Designing a nanobody against an acidic, helical protein surface

A surface that mixes carboxylates with hydrophobic side chains sets a binder two tasks at once. It must cover the nonpolar groups, yet supply polar partners for any acids that it cuts off from water. The site considered here, a largely helical face of the DUF1871 domain-containing protein from Acinetobacter pragensis, posed this problem. Nothing was measured experimentally; all structures and effects on binding were computed predictions.

Target sequence: MILKIYDPFYEASMNSEERSELFIQQIQNVLLHDWDPLNIRKNSSMQDEYDAYIVDVLDILEDENATAAEIAHCLQEIEHEFLGLKKPTDRAEKAAAKIWQHFENFIA

Starting nanobody (VHH): EVQLVESGGGLVQAGESLRLSCAASGSTSGITRMGWYRQPPGKQREGVAAINSYGAEIYAESVKGRFAISKANAKNTVYLQMNSLRPEDTAVYYCKVRQSGTSYWGQGTQVTVSS

Co-folded model of the target and the binder:
């Protein structure tokens, strides 16, 4: 009991702002390394190319009825409508699932 | 429900400019992403530009450097400034907004660019 209270690994060691910053970094990391539809993750001058989409993901997650599928649809729309990538892949679904897992940890 | 009114389309010559407007009215709470899409004659609809709730802008590669999206939050209005127009920009241009998980479309405005 007492050892668990003093464990610095638990959430109580991070304030609300630190937890939010970590979650945003987790989204950024998934978009760059797991989604990466333009295959740019190793280009040091383009590491922030997908940062604009972080807010789109956060806007989805604010809805109490949010789902991982909504995140996947958002990423697929970007691929199809703005990036011209019409070939079906599962990259958006896989990225959305990882973002959803981070979100579940964030709200736990 | 939100209602979208587009304006500013028309016939212009190559190299000229147009500015499109899309005003959202009715129940406008919860509007996040706003954008412009176009359907060229005989082609599938494609994205042109979008702006999110933070103000970050995205553009199709074919319009980067020529088109600029902006918004006036107090008016719930999104704009598309279209410069250096080309005949291949000819299309019906549609406004789209995302509100509380749902997307709403305008009825479209014709832009025709003659050579």
């Amino acid at each position: 009991m007492i050892l668990k209270i003093y464990d610095p690994f638990y959430e109580a060691s991070m304030n609300s702002e630190e937890r939010s910053e970590l979650f945003i970094q987790q989204i950024q990391n998934v978009l760059l390394h797991d989604w990466d539809p333009l295959n740019i993750r190793k280009n040091s001058s383009m590491q922030d190319e997908y940062d604009a989409y972080i807010v789109d993901v956060l806007d989805i997650l604010e809805d109490e009825n949010a789902t991982a599928a909504e995140i996947a649809h958002c990423l697929q729309e970007i691929e199809h409508e703005f990036l011209g990538l019409k070939k079906p892949t599962d990259r958006a679904e896989k990225a959305a699932a990882k973002i959803w897992q981070h979100f579940e940890n964030f709200i736990a | 429900e939100v209602q979208l009114v587009e304006s500013g389309g028309g016939l212009v010559q190559a190299g000229e400019s147009l500015r499109l407007s899309c005003a959202a009215s009715g129940s406008t709470s919860g509007i996040t992403r706003m954008g412009w899409y176009r359907q060229p004659p005989g082609k599938q609809r494609e994205g042109v530009a979008a702006i999110n709730s933070y103000g970050a802008e995205i553009y199709a590669e074919s319009v980067k450097g020529r088109f600029a999206i902006s918004k006036a939050n107090a008016k719930n209005t999104v704009y598309l400034q279209m410069n250096s127009l080309r005949p291949e920009d000819t299309a019906v241009y549609y406004c789209k907004v995302r509100q509380s998980g749902t997307s709403y479309w305008g009825q479209g405005t014709q832009v025709t660019v003659s050579s």

Residues are numbered sequentially along each chain, not by an antibody scheme. In the starting model, binder R33 and K96 formed salt bridges with target D56 and E77, respectively, while binder S53 and Y37 hydrogen-bonded to target D59 and E77. Binder Y37, A50 and I58 gathered around target F82. A script chose the mutations, all in the binder, and each variant was built from and compared with the incumbent, the best design up to that point.

Step 1. Of the starting design and the R98S, G101R variant, the better predicted binder was the starting design. Both positions lie in CDR3, where R98 had grazed target I60 and E70, and G101 had grazed target D63 and E70. The variant could not be placed reliably on the target. Moving an arginine along the loop preserved the net charge, so charge alone seemed insufficient, though neither mutation could be singled out.

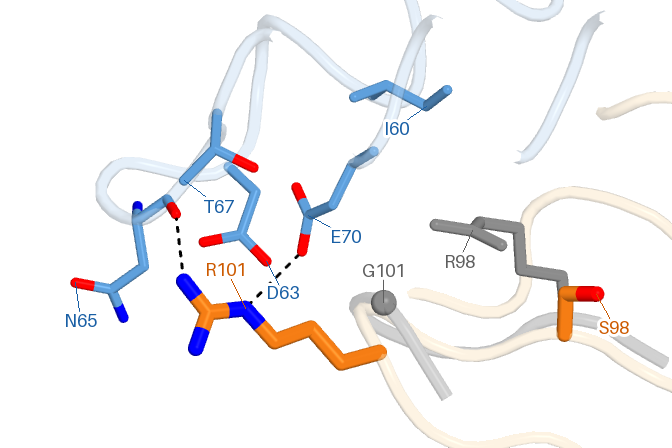
Binder G101R and R98S near target I60, D63 and E70, with old side chains in gray, new ones in orange and target residues in blue. These views use one predicted model apiece and draw its polar contacts as dashes; the discussion ignores those that don't recur across predictions.

Step 2. Given R33V and S53R, the binder was expected to bind far worse. R33 in CDR1 had paired with target D56, and S53 in CDR2 had hydrogen-bonded to target D59. Valine can form no salt bridge, and arginine needs much more room than serine. Either might have mattered, and no dependable model of the complex emerged.

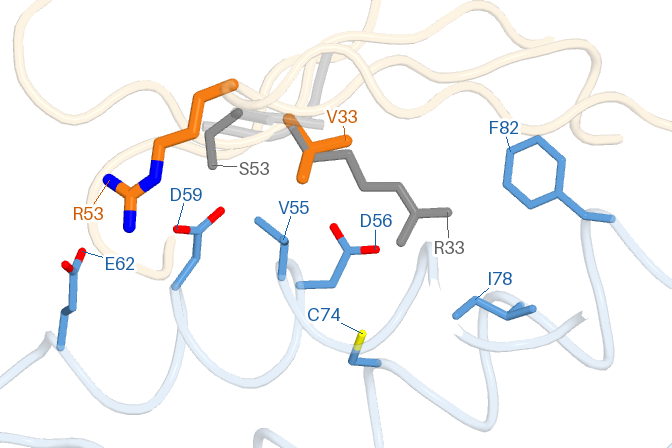
Binder R33V and S53R laid onto the earlier design's pose, near target V55, D56 and D59.

Step 3. The predicted effect of N52H with R98P was to weaken binding greatly. N52 in CDR2 had hydrogen-bonded to the backbone of target A52 and rested against target V55, whereas R98 made only glancing contacts. Histidine is bulkier than asparagine and proline constrains a loop, but with the variant's placement uncertain, their effects could not be separated.

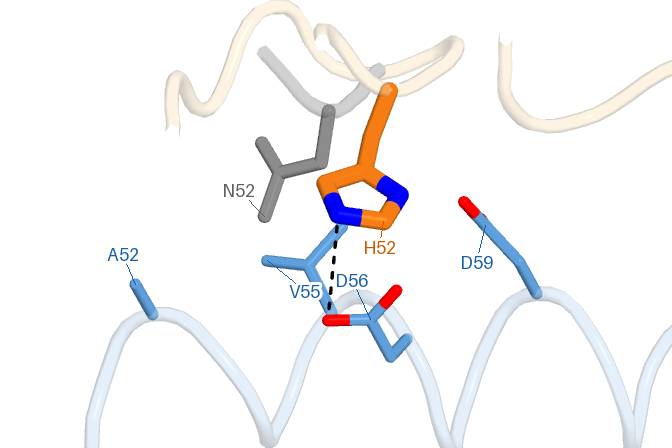
Binder N52H beside target A52, V55, D56 and D59.

Step 4. Between the incumbent and the S53K variant, the prediction favored the incumbent. Lysine might seem a natural partner for target D59, but the serine's hydrogen bond to that residue gave way to no well-defined binding arrangement. A long, charged side chain was perhaps poorly suited to an acid that lay within reach of a serine.

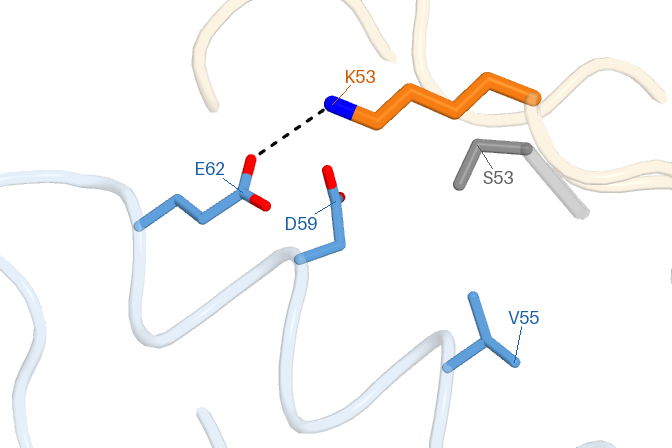
Binder S53K near target V55, D59 and E62.

Step 5. With K96H, the binder was predicted to hold the target far less well. K96 in CDR3 had formed a salt bridge with target E77, and the variant's position on the target was unresolved. Histidine is shorter than lysine and mostly uncharged at neutral pH, so it probably could not replace that ion pair.

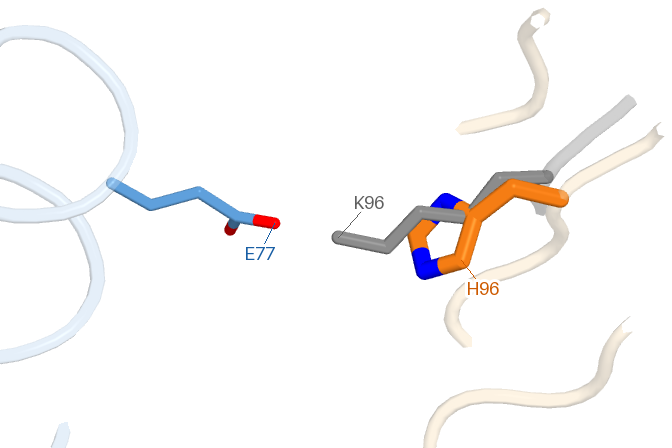
Binder K96H and target E77.

Step 6. N52K sharply weakened the computed binding. The asparagine's hydrogen bond to the target A52 backbone and its contact with target V55 had no reliable counterparts, since the variant could not be positioned with confidence. A compact amide lying close against a helix was apparently hard to replace with a longer chain.

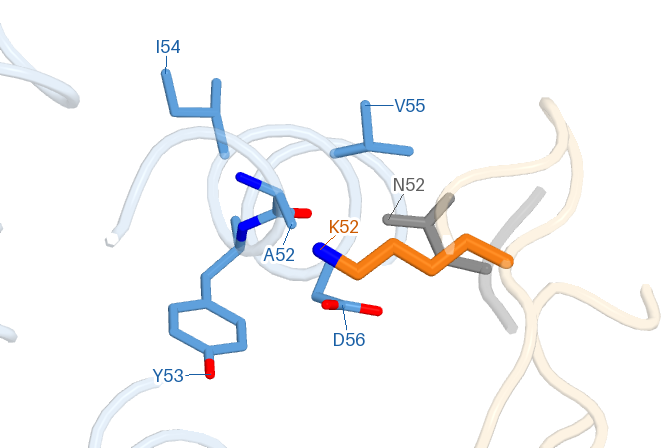
Binder N52K laid onto the earlier design's pose, near target A52, V55 and D56.

Step 7. Of the incumbent and the R33L, A50L variant, the incumbent was by far the better predicted binder. R33 had paired with target D56, and A50 in CDR2 had touched target F82. The variant yielded no trustworthy pose. The leucines may have left D56 in nonpolar surroundings without a partner, although neither was tested alone.

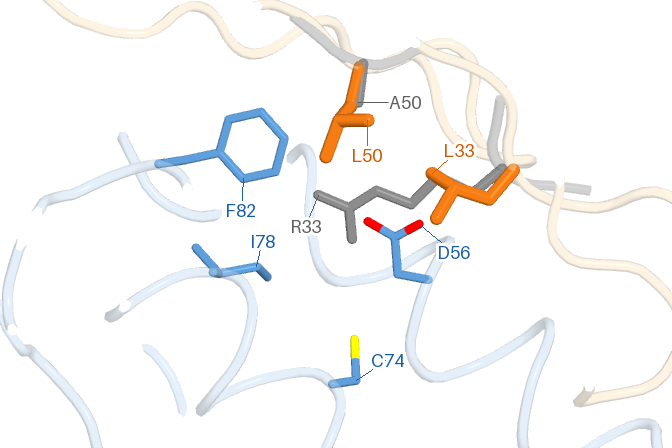
Binder R33L and A50L laid onto the earlier design's pose, near target D56, I78 and F82.

Step 8. Given A50Y, the binder was expected to bind far better, and this variant became the incumbent. Alanine had reached only target F82. Tyrosine kept that contact and also lay against target D56, to which it formed a hydrogen bond. An aromatic ring tipped with a hydroxyl plausibly suited a spot where a phenylalanine adjoined an acid, outweighing the loss of contact between binder A56 and target A52.

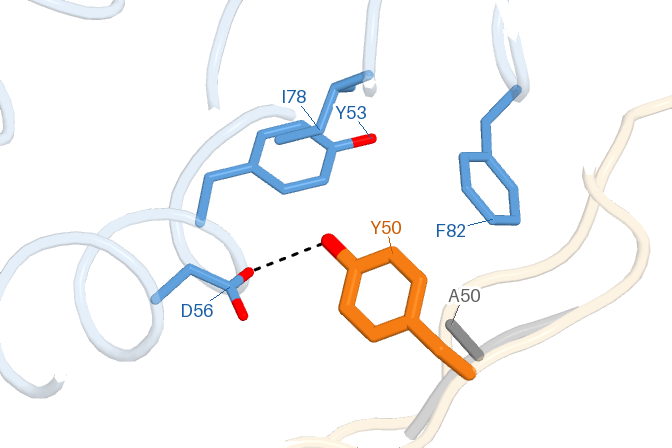
Binder A50Y among target Y53, D56, I78 and F82.

Step 9. The modelled effect of R33H was a large loss of binding. In the new incumbent, R33 bridged target D56 and E77; histidine made no persistent contact. The nanobody shifted, losing the hydrogen bonds from its G47 to target E81 and from its N52 to target A52, along with the contact of its I58 with target F82. A new hydrogen bond from binder Q44 to target K86 and a salt bridge from binder R45 to target E81 did not compensate. Arginine's length and charge may have helped to set the orientation.

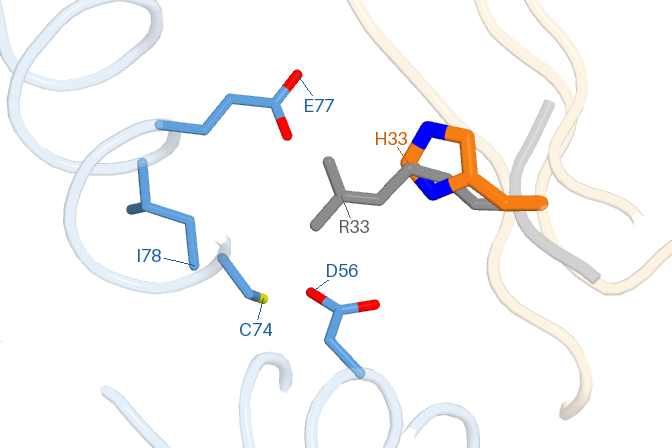
Binder R33H near target D56, C74, E77 and I78.

Step 10. Of the incumbent and the Y59F variant, neither was predicted to be the better binder, so the incumbent stayed. Either ring at this CDR2 position only brushed target F82, suggesting that the hydroxyl contributed little. Binder Y37 gained some packing against target E77, without evident benefit.

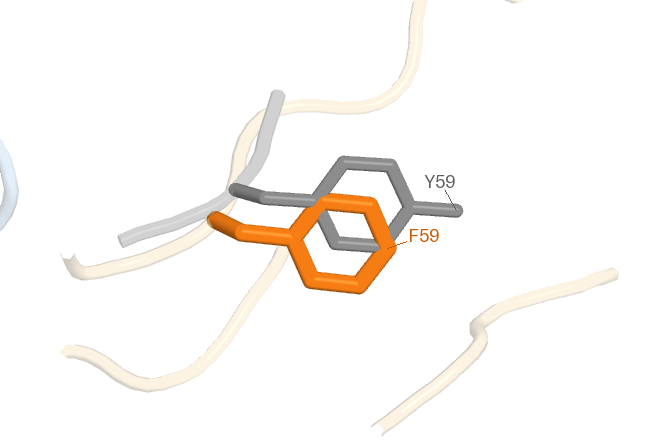
Binder Y59F, with no target residue close enough to be drawn.

Step 11. With Y54R and G55D, the binder was expected to bind better, and both CDR2 mutations were carried forward. R54 leaned on target V55, as the tyrosine had, and binder position 55 made no lasting contact as either glycine or aspartate. The contacts did not explain the gain, and neither mutation could claim it alone.

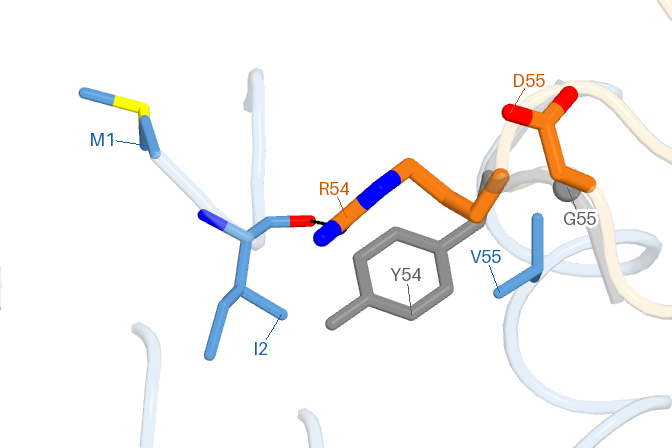
Binder Y54R and G55D near target M1, I2 and V55.

Step 12. S53L left the predicted binding about as it was and was not retained. Leucine gave up the hydrogen bond to target D59 and merely skimmed target V55. Meanwhile, binder T32 gained a hydrogen bond and binder R98 a salt bridge to target D59, binder I58 settled against target Y53, and binder R33 lost its bridge to target D56. The serine thus seemed dispensable when other residues served D59.

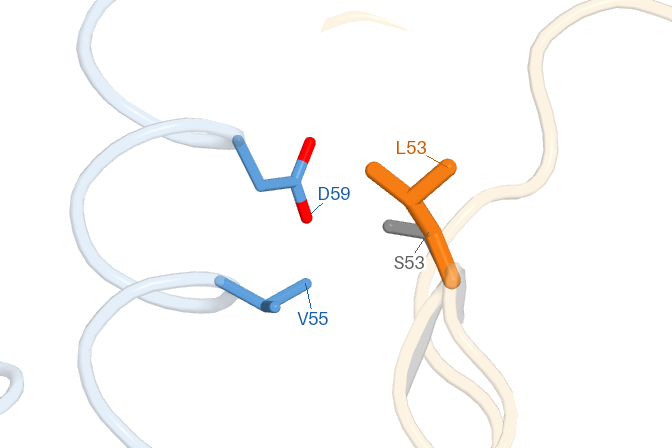
Binder S53L beside target V55 and D59.

Step 13. Between the incumbent and the T32L variant, the prediction showed no real preference, and threonine stayed. Both side chains at this CDR1 position lay against target D59. Extra hydrocarbon presumably had little to offer a carboxylate.

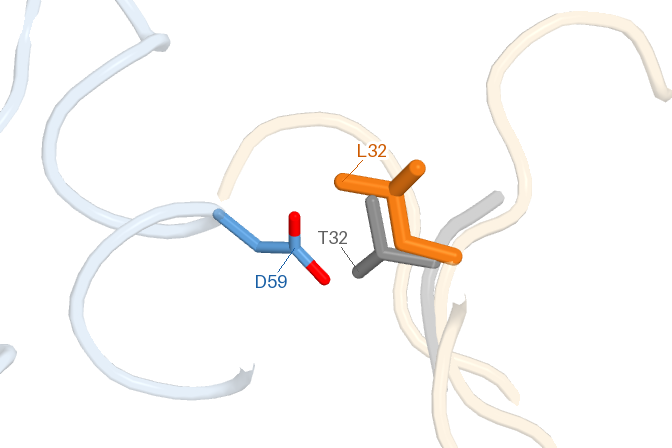
Binder T32L and target D59.

Step 14. Given Y59F, now alongside R54 and D55, the binder was expected to bind no differently. Phenylalanine, like tyrosine, made only marginal contact with target F82, as in step 10. The incumbent was kept.

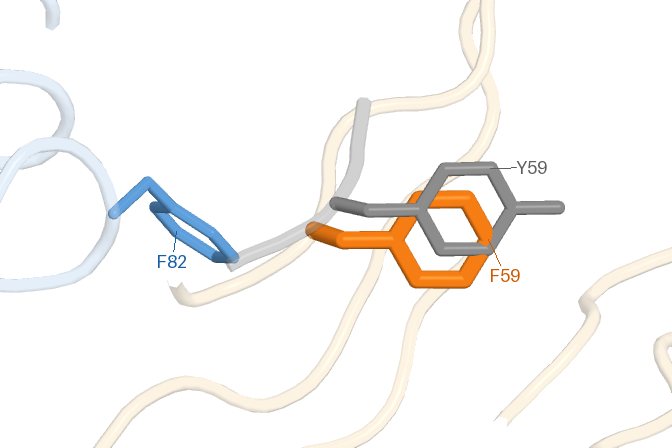
Binder Y59F and target F82.

Step 15. N52Y greatly weakened the predicted binding. Where asparagine had fitted against target V55 and bonded to the target A52 backbone, the tyrosine variant found no convincing placement. The residue that had succeeded at binder position 50 was probably too large here.

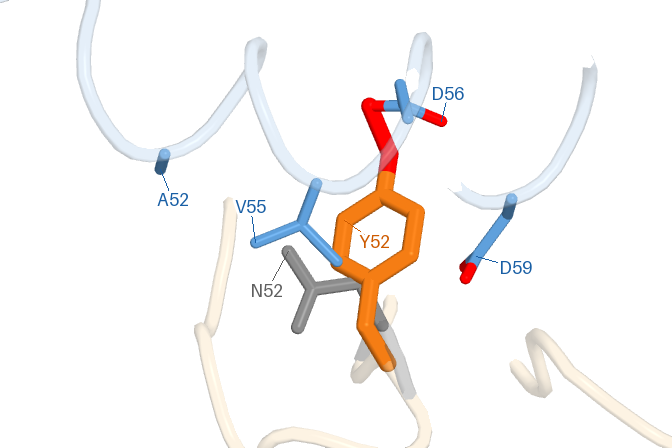
Binder N52Y near target A52, V55, D56 and D59.

Step 16. Of the incumbent and the N52F variant, the incumbent was much the better binder by prediction. Phenylalanine cannot make the amide's hydrogen bond to target A52. The nanobody adopted a different pose, with F52 against target L61, E62, F103 and F106. These contacts belonged to another patch of the surface and evidently did not make up for the original interface.

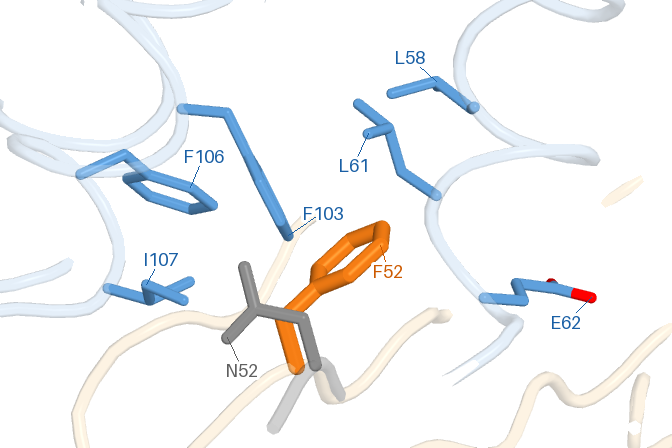
Binder N52F near target L61, E62, F103 and F106, with the old binder laid onto the new pose.

Step 17. With R54Y and S100L, the binder was expected to bind worse. Position 54 still rested on target V55, and position 100 in CDR3 still only grazed target D63, so the contacts offered no explanation. Taken with step 11, the result hinted that arginine at 54 was useful against this acidic protein, but S100L confounded the comparison.

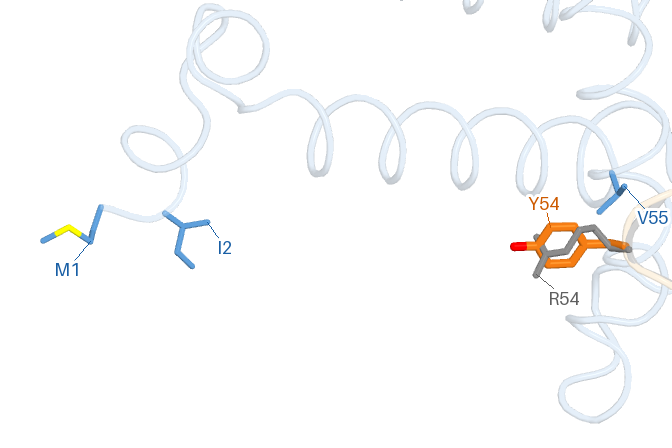
Binder R54Y near target M1, I2 and V55.

Step 18. The predicted effect of R98W was to strengthen binding, and the variant became the incumbent. R98 had lain against target I60 and formed a salt bridge with target E70. Tryptophan instead packed against target E77 and hydrogen-bonded to it. Binder N52 gained a hydrogen bond to target D56, while binder R33 lost its bridges to target D56 and E77. As at position 50, a ring carrying a hydrogen-bond donor appeared to suit an acid, here well enough to offset the lost ion pairs.

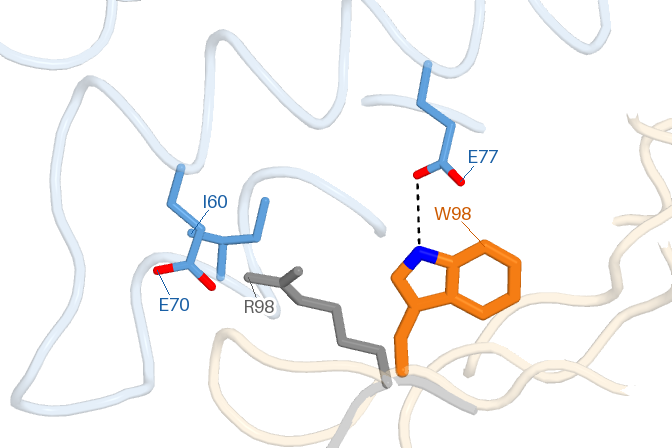
Binder R98W among target I60, E70 and E77.

Step 19. Of the incumbent and the I58S, Y59F variant, the better predicted binder was the incumbent. I58 in CDR2 had pressed against target F82, whereas serine scarcely reached target Y53 and F82. Position 59 remained peripheral. Because Y59F had been neutral in earlier backgrounds, the loss of isoleucine's nonpolar bulk was the likelier cause.

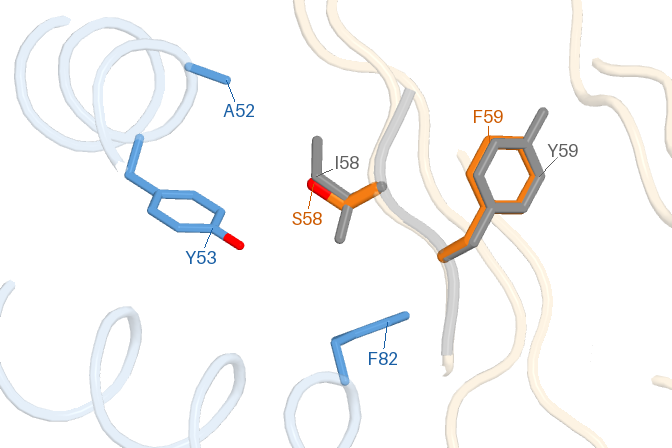
Binder I58S and Y59F near target A52, Y53 and F82.

The best design overall came from step 18 and carried A50Y, Y54R, G55D and R98W. It was predicted to bind far better than the starting nanobody, through a confidently modelled interface.

Final sequence: EVQLVESGGGLVQAGESLRLSCAASGSTSGITRMGWYRQPPGKQREGVAYINSRDAEIYAESVKGRFAISKANAKNTVYLQMNSLRPEDTAVYYCKVWQSGTSYWGQGTQVTVSS

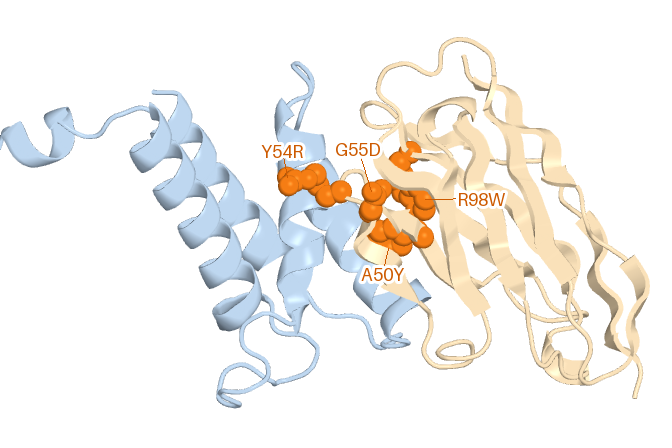
The whole final complex, with the target in pale blue, the binder in pale orange and side chains that differ from the start as orange spheres.

For this target, the predictions favored aromatic side chains that could both pack and donate a hydrogen bond. Binder Y50 served target D56 and F82, W98 served target E77, and framework Y37 reached target E77, E81 and F82. They also favored a lysine at binder position 96 to pair with target E77, a compact asparagine at 52 to bond to target A52 and D56, and probably a substantial hydrophobic residue at 58 against target F82. Binder T32 and S53 at target D59, R54 at target V55, and backbone hydrogen bonds from binder G47 and G101 to target E81 and E70 completed the interface. Binder R54 and D55 were supported only as a pair.

The predictions argued against larger residues at binder position 52, histidine at 96 and long cationic side chains at 53. Every variant that replaced binder R33 also fared far worse, although its salt bridges were absent from the final model, so keeping it was favored for reasons that remained uncertain. Leucine at binder position 32 or 53 and phenylalanine at 59 brought no advantage. Despite the acidity of the site, added positive charge was no dependable route to stronger predicted binding; the clearest gains came from covering the surface while giving its carboxylates a hydrogen-bond partner.